# An antibody Fv against a Streptomyces DUF4240 protein

The binder covers a largely helical face of a DUF4240 domain-containing protein from Streptomyces, along with neighbouring loops and strand residues. This surface mixes acidic, aromatic and aliphatic side chains with several glycines.

Target: MIDTFWKMVDAQLNELKKAKTADDVIKILGETREGEAFFAGGSGDDVMGALFGAGWSLEWAEADYYWLMKAPDGSQITYIEGDVYRGDKR

Starting Fv: VH: QVQLQESGPGLVKPSETLSLTCSISGVSISDHKWSWIRQSPGKGLEWIGYIISEQYIFYNPSLKSRLTISVDTSKNQFSLKITSVTAADTAVYYCASSRLSRSFYFDYWGQGTPVTVSS VL: EIVLTQSPATLSVSPGGRASLSCRASQSISNYLSWYQQKPGQAPRLVIYGASNRATDISPRFSGSRSGTDFNLTISRMQSGDFAVYFCQQGLRSPYTFGQGTKLEIK

The predicted pose of the binder on its target:
Amino acid sequence: MIDTFWKMVDAQLNELKKAKTADDVIKILGETREGEAFFAGGSGDDVMGALFGAGWSLEWAEADYYWLMKAPDGSQITYIEGDVYRGDKR
Amino acid sequence: QVQLQESGPGLVKPSETLSLTCSISGVSISDHKWSWIRQSPGKGLEWIGYIISEQYIFYNPSLKSRLTISVDTSKNQFSLKITSVTAADTAVYYCASSRLSRSFYFDYWGQGTPVTVSS
Amino acid sequence: EIVLTQSPATLSVSPGGRASLSCRASQSISNYLSWYQQKPGQAPRLVIYGASNRATDISPRFSGSRSGTDFNLTISRMQSGDFAVYFCQQGLRSPYTFGQGTKLEIK
């Protein structure tokens, strides 16, 4: 059970390294509401690190679990303690 | 093989600035998260801060107002400065690496460099 | 911040014996718990990450486990190189924190 959960988290992080838009991120994590998703792995710096690898830039951060990043196409993702939002949701 | 080496003065006067450099070989600085960690006598290990993507830095809030972490990519080095030091900053200082996109743990460490804050 | 409390402070084990070290988190950290070994005059060395995964080149005599916020490191068939100080560390969120250490010494 624990190994299966970690394998799922690793797969999501590997796909996030290829994400080029905010919509890619929402799709990879699984849309829970329009423009919203949740990262069950719990660590925001892992998501941030994957998106840096995909060419994203950090627009603002309170902490590595509360931040805003911009994709290569200019779309944005807000991360708040596991909750993921399309756009600037500060 | 990833190798990390701390360097800098071993003795710093109170109220002055502690300055350390970590030299990295065997891997590009962009492929990992890079941390400073210190270990004080009897107090154990304390994470100071890290840098990701060669330019984005996150600090331990307890030290944040006194910290600067910086990168020199041309030398494959990153540095730590702590201003206004006191005896509480006496410790062995380590640089350490973490994988870019996995839970935050330190798989490579420098050998450590002792720093004493004393008149 | 997340506090990690290790017990016991010191553990004495005979060579060939079995050690069990405890680390308790002050709140849920999921599986973001790692264990490090530190010998005198050396830097810490990663042993376990993700609560139960052995680091590269770590003997299967080392195993990690989790029950809620309680984590254990078990070392079977103790060898001379296993006597050291062991630290746990949480990697869920900054500030990343360490336990105070358990000294594992020869009985």
């Amino acid at each position: 059970m624990i190994d299966t959960f970690w394998k799922m988290v690793d797969a999501q992080l590997n796909e996030l390294k290829k994400a080029k838009t905010a919509d890619d991120v929402i799709k990879i994590l699984g849309e829970t509401r329009e423009g919203e998703a949740f990262f069950a792995g719990g660590s925001g710096d892992d998501v941030m690190g994957a998106l840096f690898g995909a060419g994203w830039s950090l627009e603002w951060a309170e902490a590595d679990y509360y931040w805003l990043m911009k994709a290569p196409d200019g779309s944005q993702i807000t991360y708040i303690e596991g909750d993921v939002y399309r756009g600037d949701k500060r | 093989q990833v190798q990390l080496q701390e360097s800098g003065p071993g003795l710093v006067k109170p109220s002055e600035t502690l300055s350390l450099t970590c030299s990295i070989s065997g891997v590009s600085i962009s492929d990992h998260k890079w941390s400073w960690i210190r270990q004080s006598p009897g107090k154990g290990l304390e994470w100071i801060g890290y840098i990701i993507s060669e330019q984005y830095i996150f600090y331990n809030p307890s030290l944040k107002s006194r910290l600067t972490i910086s990168v020199d990519t041309s030398k494959n080095q990153f540095s730590l400065k702590i201003t206004s030091v006191t005896a509480a900053d006496t410790a062995v200082y380590y640089c350490a690496s973490s994988r870019l996109s996995r839970s935050f743990y330190f798989d490579y460490w420098g050998q450590g460099t002792p720093v004493t804050v004393s008149s | 911040e997340i506090v990690l409390t290790q017990s016991p402070a010191t553990l004495s084990v005979s060579p060939g014996g079995r050690a069990s070290l405890s680390c308790r988190a002050s709140q849920s950290i999921s599986n973001y718990l790692s264990w490090y070994q530190q010998k005198p005059g050396q830097a810490p060395r990663l042993v376990i990450y993700g609560a139960s995964n052995r680091a590269t080149d770590i003997s299967p005599r080392f195993s990690g486990s989790r029950s809620g916020t309680d984590f254990n490191l078990t070392i079977s068939r103790m060898q001379s190189g296993d006597f050291a100080v062991y630290f746990c560390q949480q990697g869920l969120r900054s500030p990343y924190t360490f336990g105070q250490g358990t000294k594992l010494e020869i009985k």

All structures and effects on binding described here come from computation, not experiment. H: and L: mark the binder's heavy and light chains, each numbered sequentially; unprefixed residues belong to the target. Each variant is compared with its parent, the best design so far.

## 1. CDR-H2, CDR-H3 and CDR-L3

In terms of predicted binding, H:p.Ser53Tyr + H:p.Tyr56Phe + H:p.Ser101Ile + L:p.Leu92Asp is probably a step backward. Three positions become more hydrophobic and one gains a negative charge. Neither parent nor variant is placed reliably on the target, so contacts offer no explanation. The starting design stays.

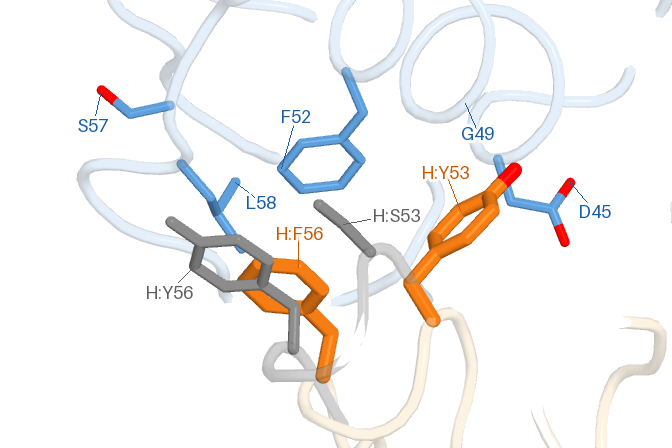
H:p.Tyr56Phe and H:p.Ser53Tyr near Asp45, Phe52 and Leu58, with old side chains gray, new ones orange and target residues blue. Only one of the repeated predictions is pictured each time, with dashes for its possible hydrogen bonds; the text goes by what most predictions agree on, which may be fewer bonds.

## 2. CDR-H2 and CDR-H3

Adding H:p.Phe58Met + H:p.Leu100Ile should make binding weaker. A ring becomes a flexible chain, and leucine becomes its β-branched isomer. The binding geometry remains uncertain, and neither substitution is kept.

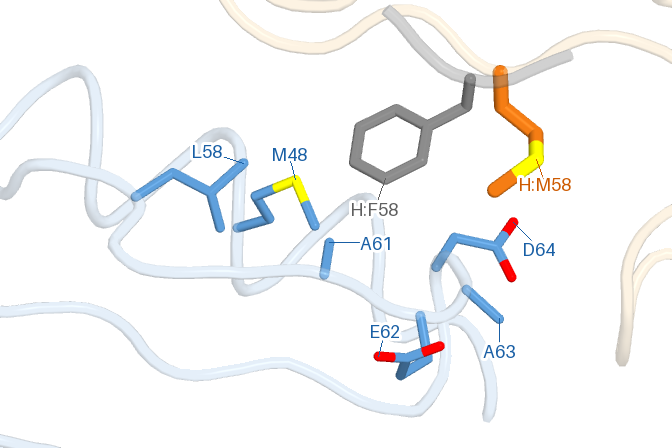
H:p.Phe58Met with Met48, Ala61 and Asp64.

## 3. CDR-L1

L:p.Asn31Phe stands out as a looser predicted binder than the parent. A polar amide gives way to an aromatic ring, but without a dependable model of the complex the cause is unknown. L:Asn31 stays.

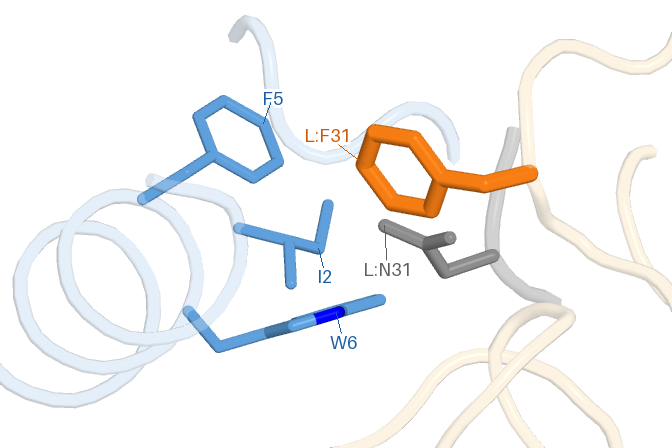
L:p.Asn31Phe with Ile2, Phe5 and Trp6.

## 4. CDR-H2 and CDR-L3

Variant H:p.Ser53Thr + H:p.Tyr56Ser + L:p.Arg93Leu gives a predicted affinity loss. It adds a methyl group and removes both a ring and a positive charge. Its placement is again unresolved, and the parent stands.

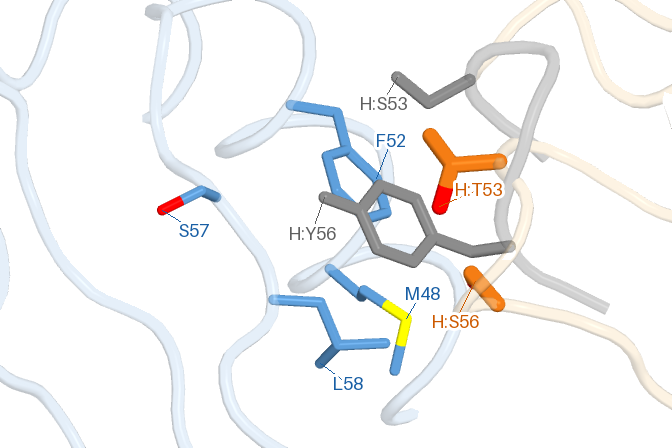
H:p.Tyr56Ser and H:p.Ser53Thr with Met48, Phe52 and Leu58.

## 5. CDR-H3

H:p.Ser103Tyr likely makes the Fv a tighter binder than its parent. The model now settles into a recognizable pose, although the tyrosine has no persistent contact with the target. Any benefit may therefore be indirect, perhaps through loop shape. This variant becomes the parent.

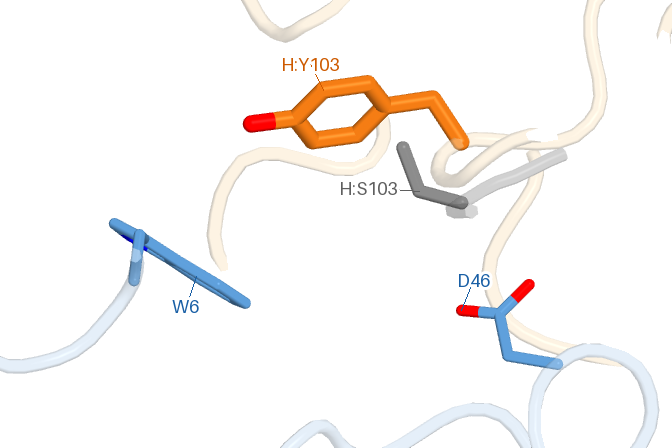
H:p.Ser103Tyr with Trp6 and Asp46.

## 6. CDR-H2, CDR-H3 and CDR-L3

For computed binding, H:p.Ser53Gly + H:p.Leu100Phe + H:p.Ser101Gly + L:p.Tyr96Arg is an improvement. L:Tyr96 hydrogen-bonds to Asp45 and Asp64, whereas L:Arg96 forms a salt bridge with Asp64, a natural match for this acidic patch. H:Phe100 rests on Gly49, which leucine does not reach and whose lack of a side chain leaves room for a ring. H:Gly101 turns a glancing contact with Asp46 into a backbone hydrogen bond.

The pose also shifts. Position H:53 largely withdraws from Phe52 as H:Gln55 moves onto it, H:Ile52 meets Asp45, and H:Lys33 pairs with Asp46. H:Phe58 leaves Met48 and Ala61, and H:Tyr50 stops packing against Asp64. No single substitution can take the credit, and all four carry forward.

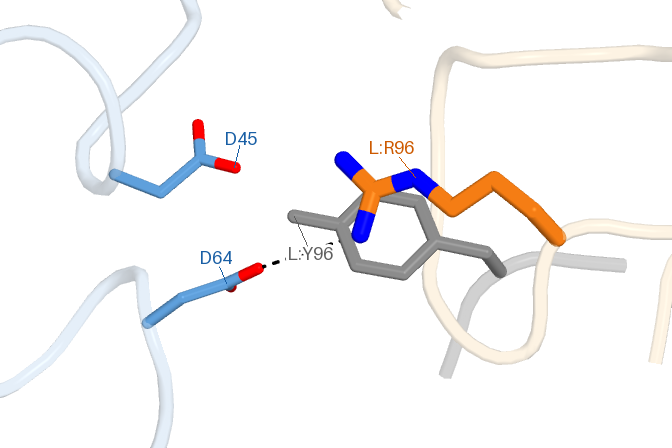
L:p.Tyr96Arg with Asp45 and Asp64.

## 7. CDR-H2 and CDR-H3

Introducing H:p.Phe58Asn + H:p.Tyr103Ser + H:p.Phe106Leu should make binding much tighter. None of the three outgoing rings holds a lasting target contact. The restored H:Ser103 hydrogen-bonds to Ser43 and Asp46, also engaging Asp46 through the backbone. H:Asn58 grazes Asp64, while H:Leu106 stays clear of the target.

Elsewhere, H:Phe104 packs against Trp6 and L:Tyr32 against Trp6 and Gly41, though the H:Lys33–Asp46 bridge disappears. Serine plausibly suits this polar site in the shifted pose, even though tyrosine is favored in the starting background. The three substitutions together define the new parent.

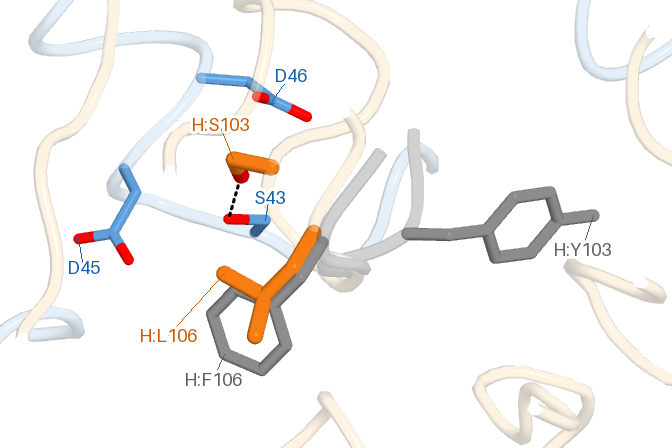
H:p.Tyr103Ser and H:p.Phe106Leu with Ser43, Asp45 and Asp46, the old binder overlaid on the new pose.

## 8. CDR-H2 and CDR-L3

H:p.Ile57Ala + L:p.Leu92Tyr is probably indistinguishable from the parent in predicted affinity. Position H:57 makes no sustained contact with either side chain, and L:Tyr92 gives up only leucine's light touch on Gly42. L:Arg93 gains packing against Tyr65 while L:Tyr32 loses Trp6, changes that may offset each other. The parent is retained.

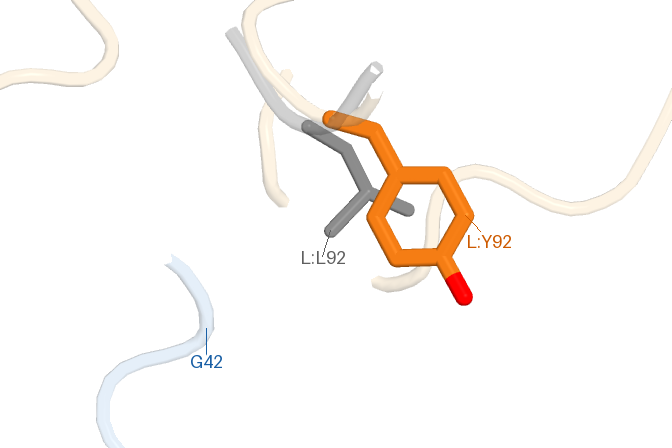
L:p.Leu92Tyr with Gly42.

## 9. CDR-H2, CDR-H3 and CDR-L2

Variant H:p.Gly53Ser + H:p.Tyr56Phe + H:p.Gly101Phe + L:p.Asn53Val brings a large predicted affinity loss. H:Phe56 preserves the packing on Met48, Leu58, Ala61, Ala63 and Asp64, but lacks the hydroxyl that bonds to the Asp64 backbone. H:Phe101 reaches Lys17 and Gly49, yet forfeits the backbone bond to Asp46. H:Ser53 sits more closely against Phe52, and L:Val53, like asparagine, only skims Asp3 and Trp6.

H:Ile52 also loses Met48. New polar contacts from H:Lys33 and H:Ser103 to the Asp45–Asp46 pair apparently cannot compensate. The lost hydrogen bonds are plausible causes, though neither is tested alone. The variant is dropped.

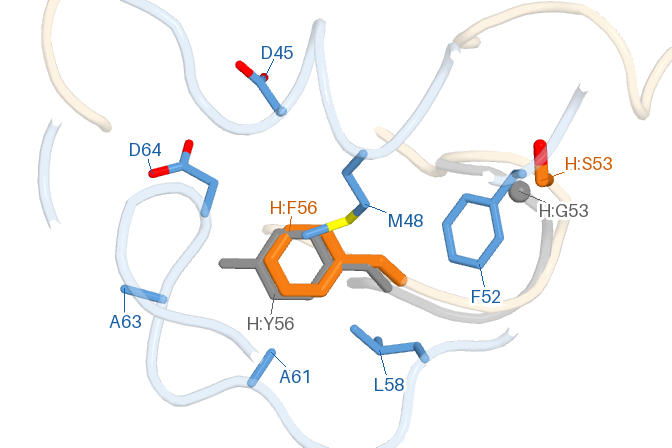
H:p.Tyr56Phe and H:p.Gly53Ser with Met48, Phe52, Leu58 and Asp64.

## 10. CDR-H3

H:p.Ser98Thr + H:p.Tyr105Met is expected to make the Fv a tighter binder. Neither position steadily touches the target before or after. However, H:Arg99 gains a salt bridge with Asp10, and H:Phe100 now packs against Asp46. The substitutions may adjust how the loop presents these neighbours, and both carry forward.

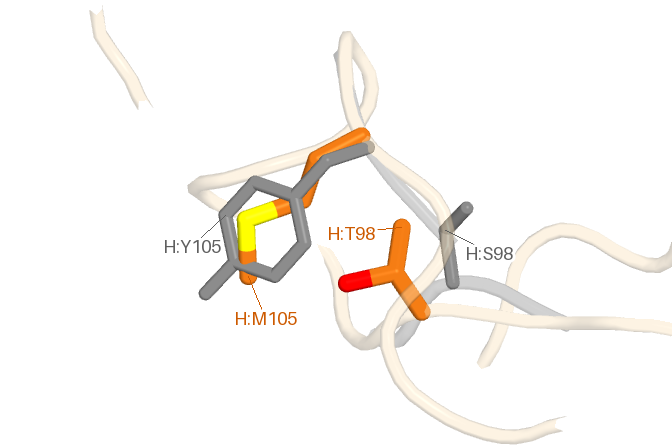
H:p.Ser98Thr and H:p.Tyr105Met, with no target residue close enough to draw.

## 11. CDR-H1 and CDR-H3

In terms of modelled binding, H:p.Lys33Pro + H:p.Gly101Ser is a long step backward. Proline supplies neither the lysine's packing nor its salt bridge with Asp45. H:Ser101 touches Leu13 but loses the backbone bond to Asp46, as phenylalanine does in variant 9, suggesting that this pose accommodates glycine best.

The H:Ile52–Met48, H:Arg99–Asp10 and H:Phe100–Gly49 contacts also vanish, with only L:Leu92 gaining a hold on Gly42. The parent stays.

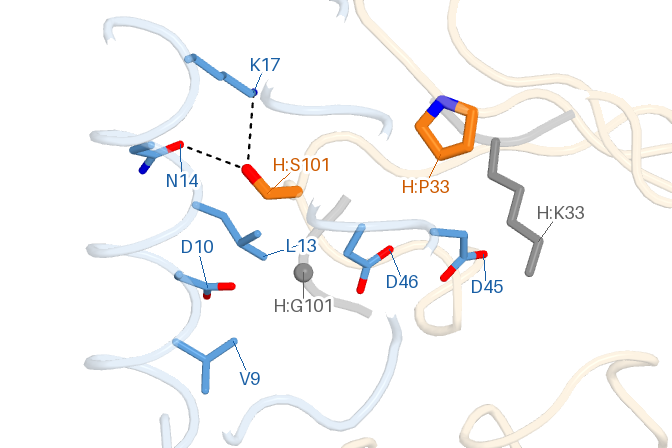
H:p.Gly101Ser and H:p.Lys33Pro with Leu13, Asp45 and Asp46.

## 12. CDR-H3, CDR-L1 and CDR-L2

Adding H:p.Phe104Ile + L:p.Tyr32Asn + L:p.Asn53Arg should make binding much weaker. H:Phe104 lies against Trp6 and L:Tyr32 against Gly42, whereas their smaller replacements merely brush the Gly41–Ser43 loop. L:Arg53 packs on Trp6 more than asparagine does, but H:Arg102 loses that residue. The H:Arg99–Asp10 and H:Phe100–Asp46 contacts go too. Broad rings seem to cover this region better, and the substitutions are discarded.

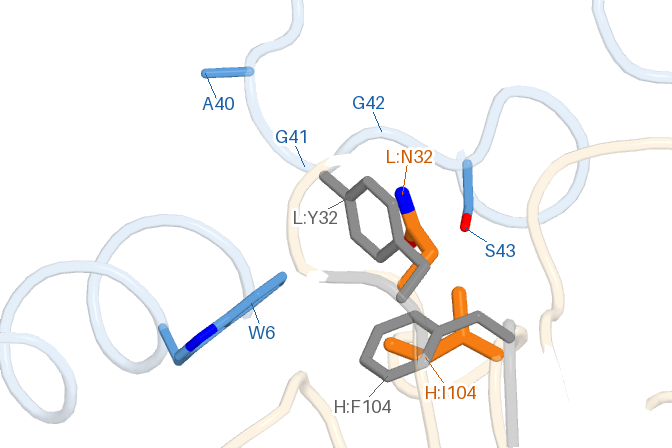
L:p.Tyr32Asn and H:p.Phe104Ile with Trp6, Gly41, Gly42 and Ser43.

## 13. CDR-L3

L:p.Ser94Pro stands out as far looser than the parent in the prediction. Serine only grazes Asp64, while proline packs against Asp64 and Tyr65. Meanwhile H:Lys33 and H:Tyr50 lose their packing on Asp45, and H:Tyr50 its hydrogen bond to it. The rigid ring may gain local contact by disturbing the more valuable network next door. L:Ser94 remains.

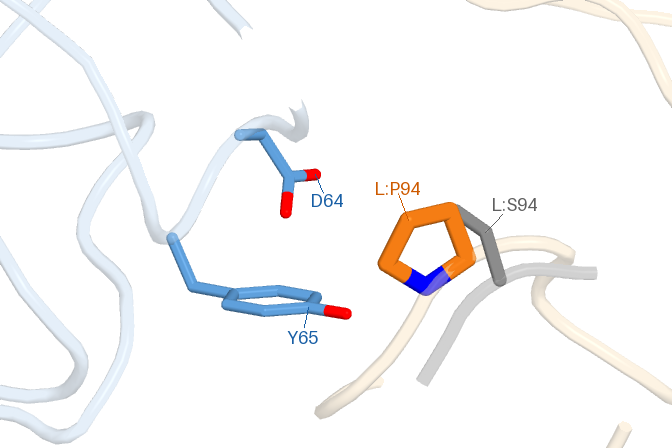
L:p.Ser94Pro with Asp64 and Tyr65.

## 14. CDR-H2 and CDR-L3

Variant H:p.Tyr50Met + L:p.Arg96Gln shows a large predicted affinity loss. In the parent, H:Tyr50 hydrogen-bonds to Asp45 and Asp64, and L:Arg96 forms salt bridges with both. Methionine has no hydroxyl and scarcely reaches Asp45; neutral glutamine holds neither carboxylate.

H:Lys33 gains a bridge to Asp46 but loses its packing on Asp45, and the H:Ile52–Met48 and H:Arg99–Asp10 contacts lapse. Depriving the acidic patch of these partners is the likely cost. The parent is kept.

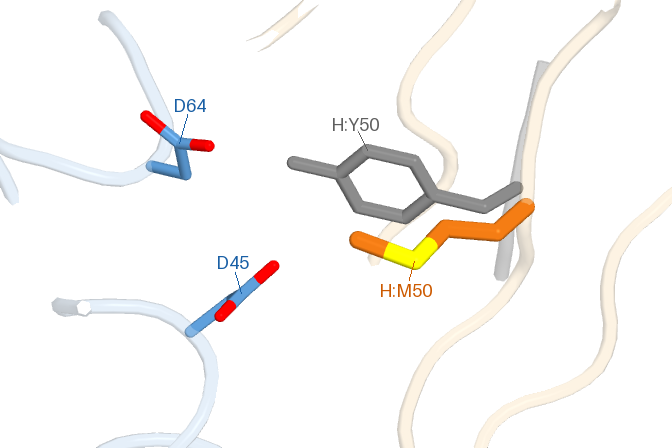
H:p.Tyr50Met with Asp45 and Asp64.

## 15. CDR-H2 and CDR-L2

H:p.Asn58Ile + L:p.Ser52Asp likely makes the Fv a far looser binder. Isoleucine presses a nonpolar group against Asp64, which asparagine only brushes. Position L:52 stays out of contact, though it now carries negative charge near an acidic target.

H:Lys33 gains a bridge to Asp46, but the H:Tyr56–Asp64 and H:Ser103–Asp46 backbone bonds and the H:Arg99–Asp10 bridge are lost. Crowding or charge repulsion could be responsible. Neither substitution is adopted.

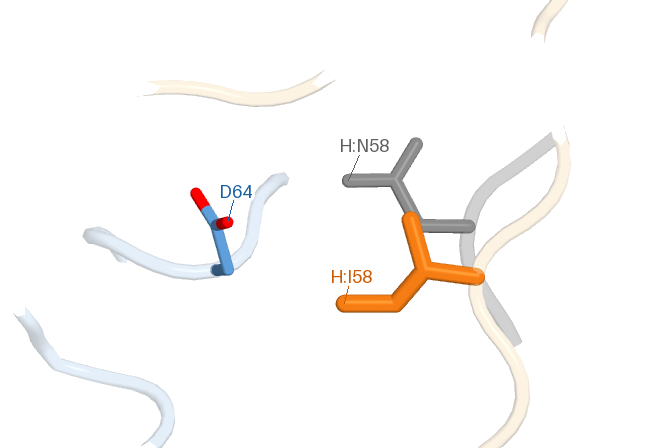
H:p.Asn58Ile with Asp64.

## The resulting design

Variant 10 is the best overall, with a confidently modelled interface and far better predicted binding than the start. It carries H:p.Ser53Gly + H:p.Phe58Asn + H:p.Ser98Thr + H:p.Leu100Phe + H:p.Ser101Gly + H:p.Tyr105Met + H:p.Phe106Leu + L:p.Tyr96Arg.

Final Fv: VH: QVQLQESGPGLVKPSETLSLTCSISGVSISDHKWSWIRQSPGKGLEWIGYIIGEQYINYNPSLKSRLTISVDTSKNQFSLKITSVTAADTAVYYCASTRFGRSFMLDYWGQGTPVTVSS VL: EIVLTQSPATLSVSPGGRASLSCRASQSISNYLSWYQQKPGQAPRLVIYGASNRATDISPRFSGSRSGTDFNLTISRMQSGDFAVYFCQQGLRSPRTFGQGTKLEIK

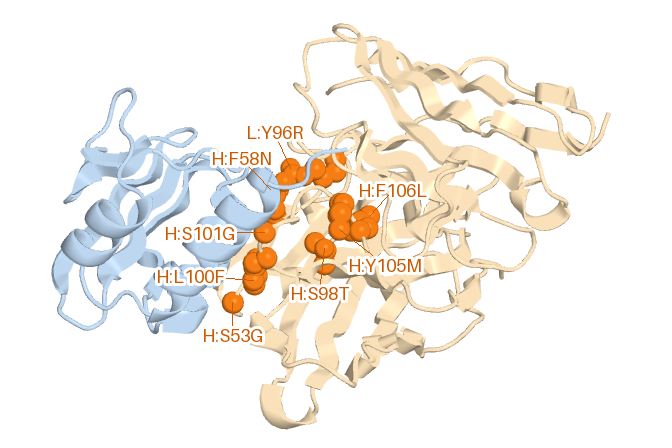
The final complex, with the target pale blue, the binder pale orange and side chains that differ from the start as orange spheres.

## What this target wants

The predictions favor positive charges and hydrogen-bond donors facing the target's aspartates. H:Lys33 pairs with Asp45, H:Tyr50 and L:Arg96 span Asp45 and Asp64, and H:Arg99 and H:Arg102 meet Asp10. At Asp46 they favor small residues, H:Gly101 and H:Ser103, that allow backbone hydrogen bonding.

Around these polar anchors, the models favor rings: H:Phe104 on Trp6, H:Phe100 on Gly49, L:Tyr32 on Gly42, and H:Tyr56 on Met48, Leu58 and Ala61, with its hydroxyl bonded to the Asp64 backbone. H:Ile52 and H:Gln55 cover Phe52, and L:Arg93 lies against Tyr65.

The predictions disfavor proline at L:94. From combined substitutions, they also argue against stripping the aspartates of their partners, enlarging H:101, removing the rings at H:104 and L:32, or crowding Asp64 with nonpolar bulk. Extra packing appears a poor trade when it displaces the polar network.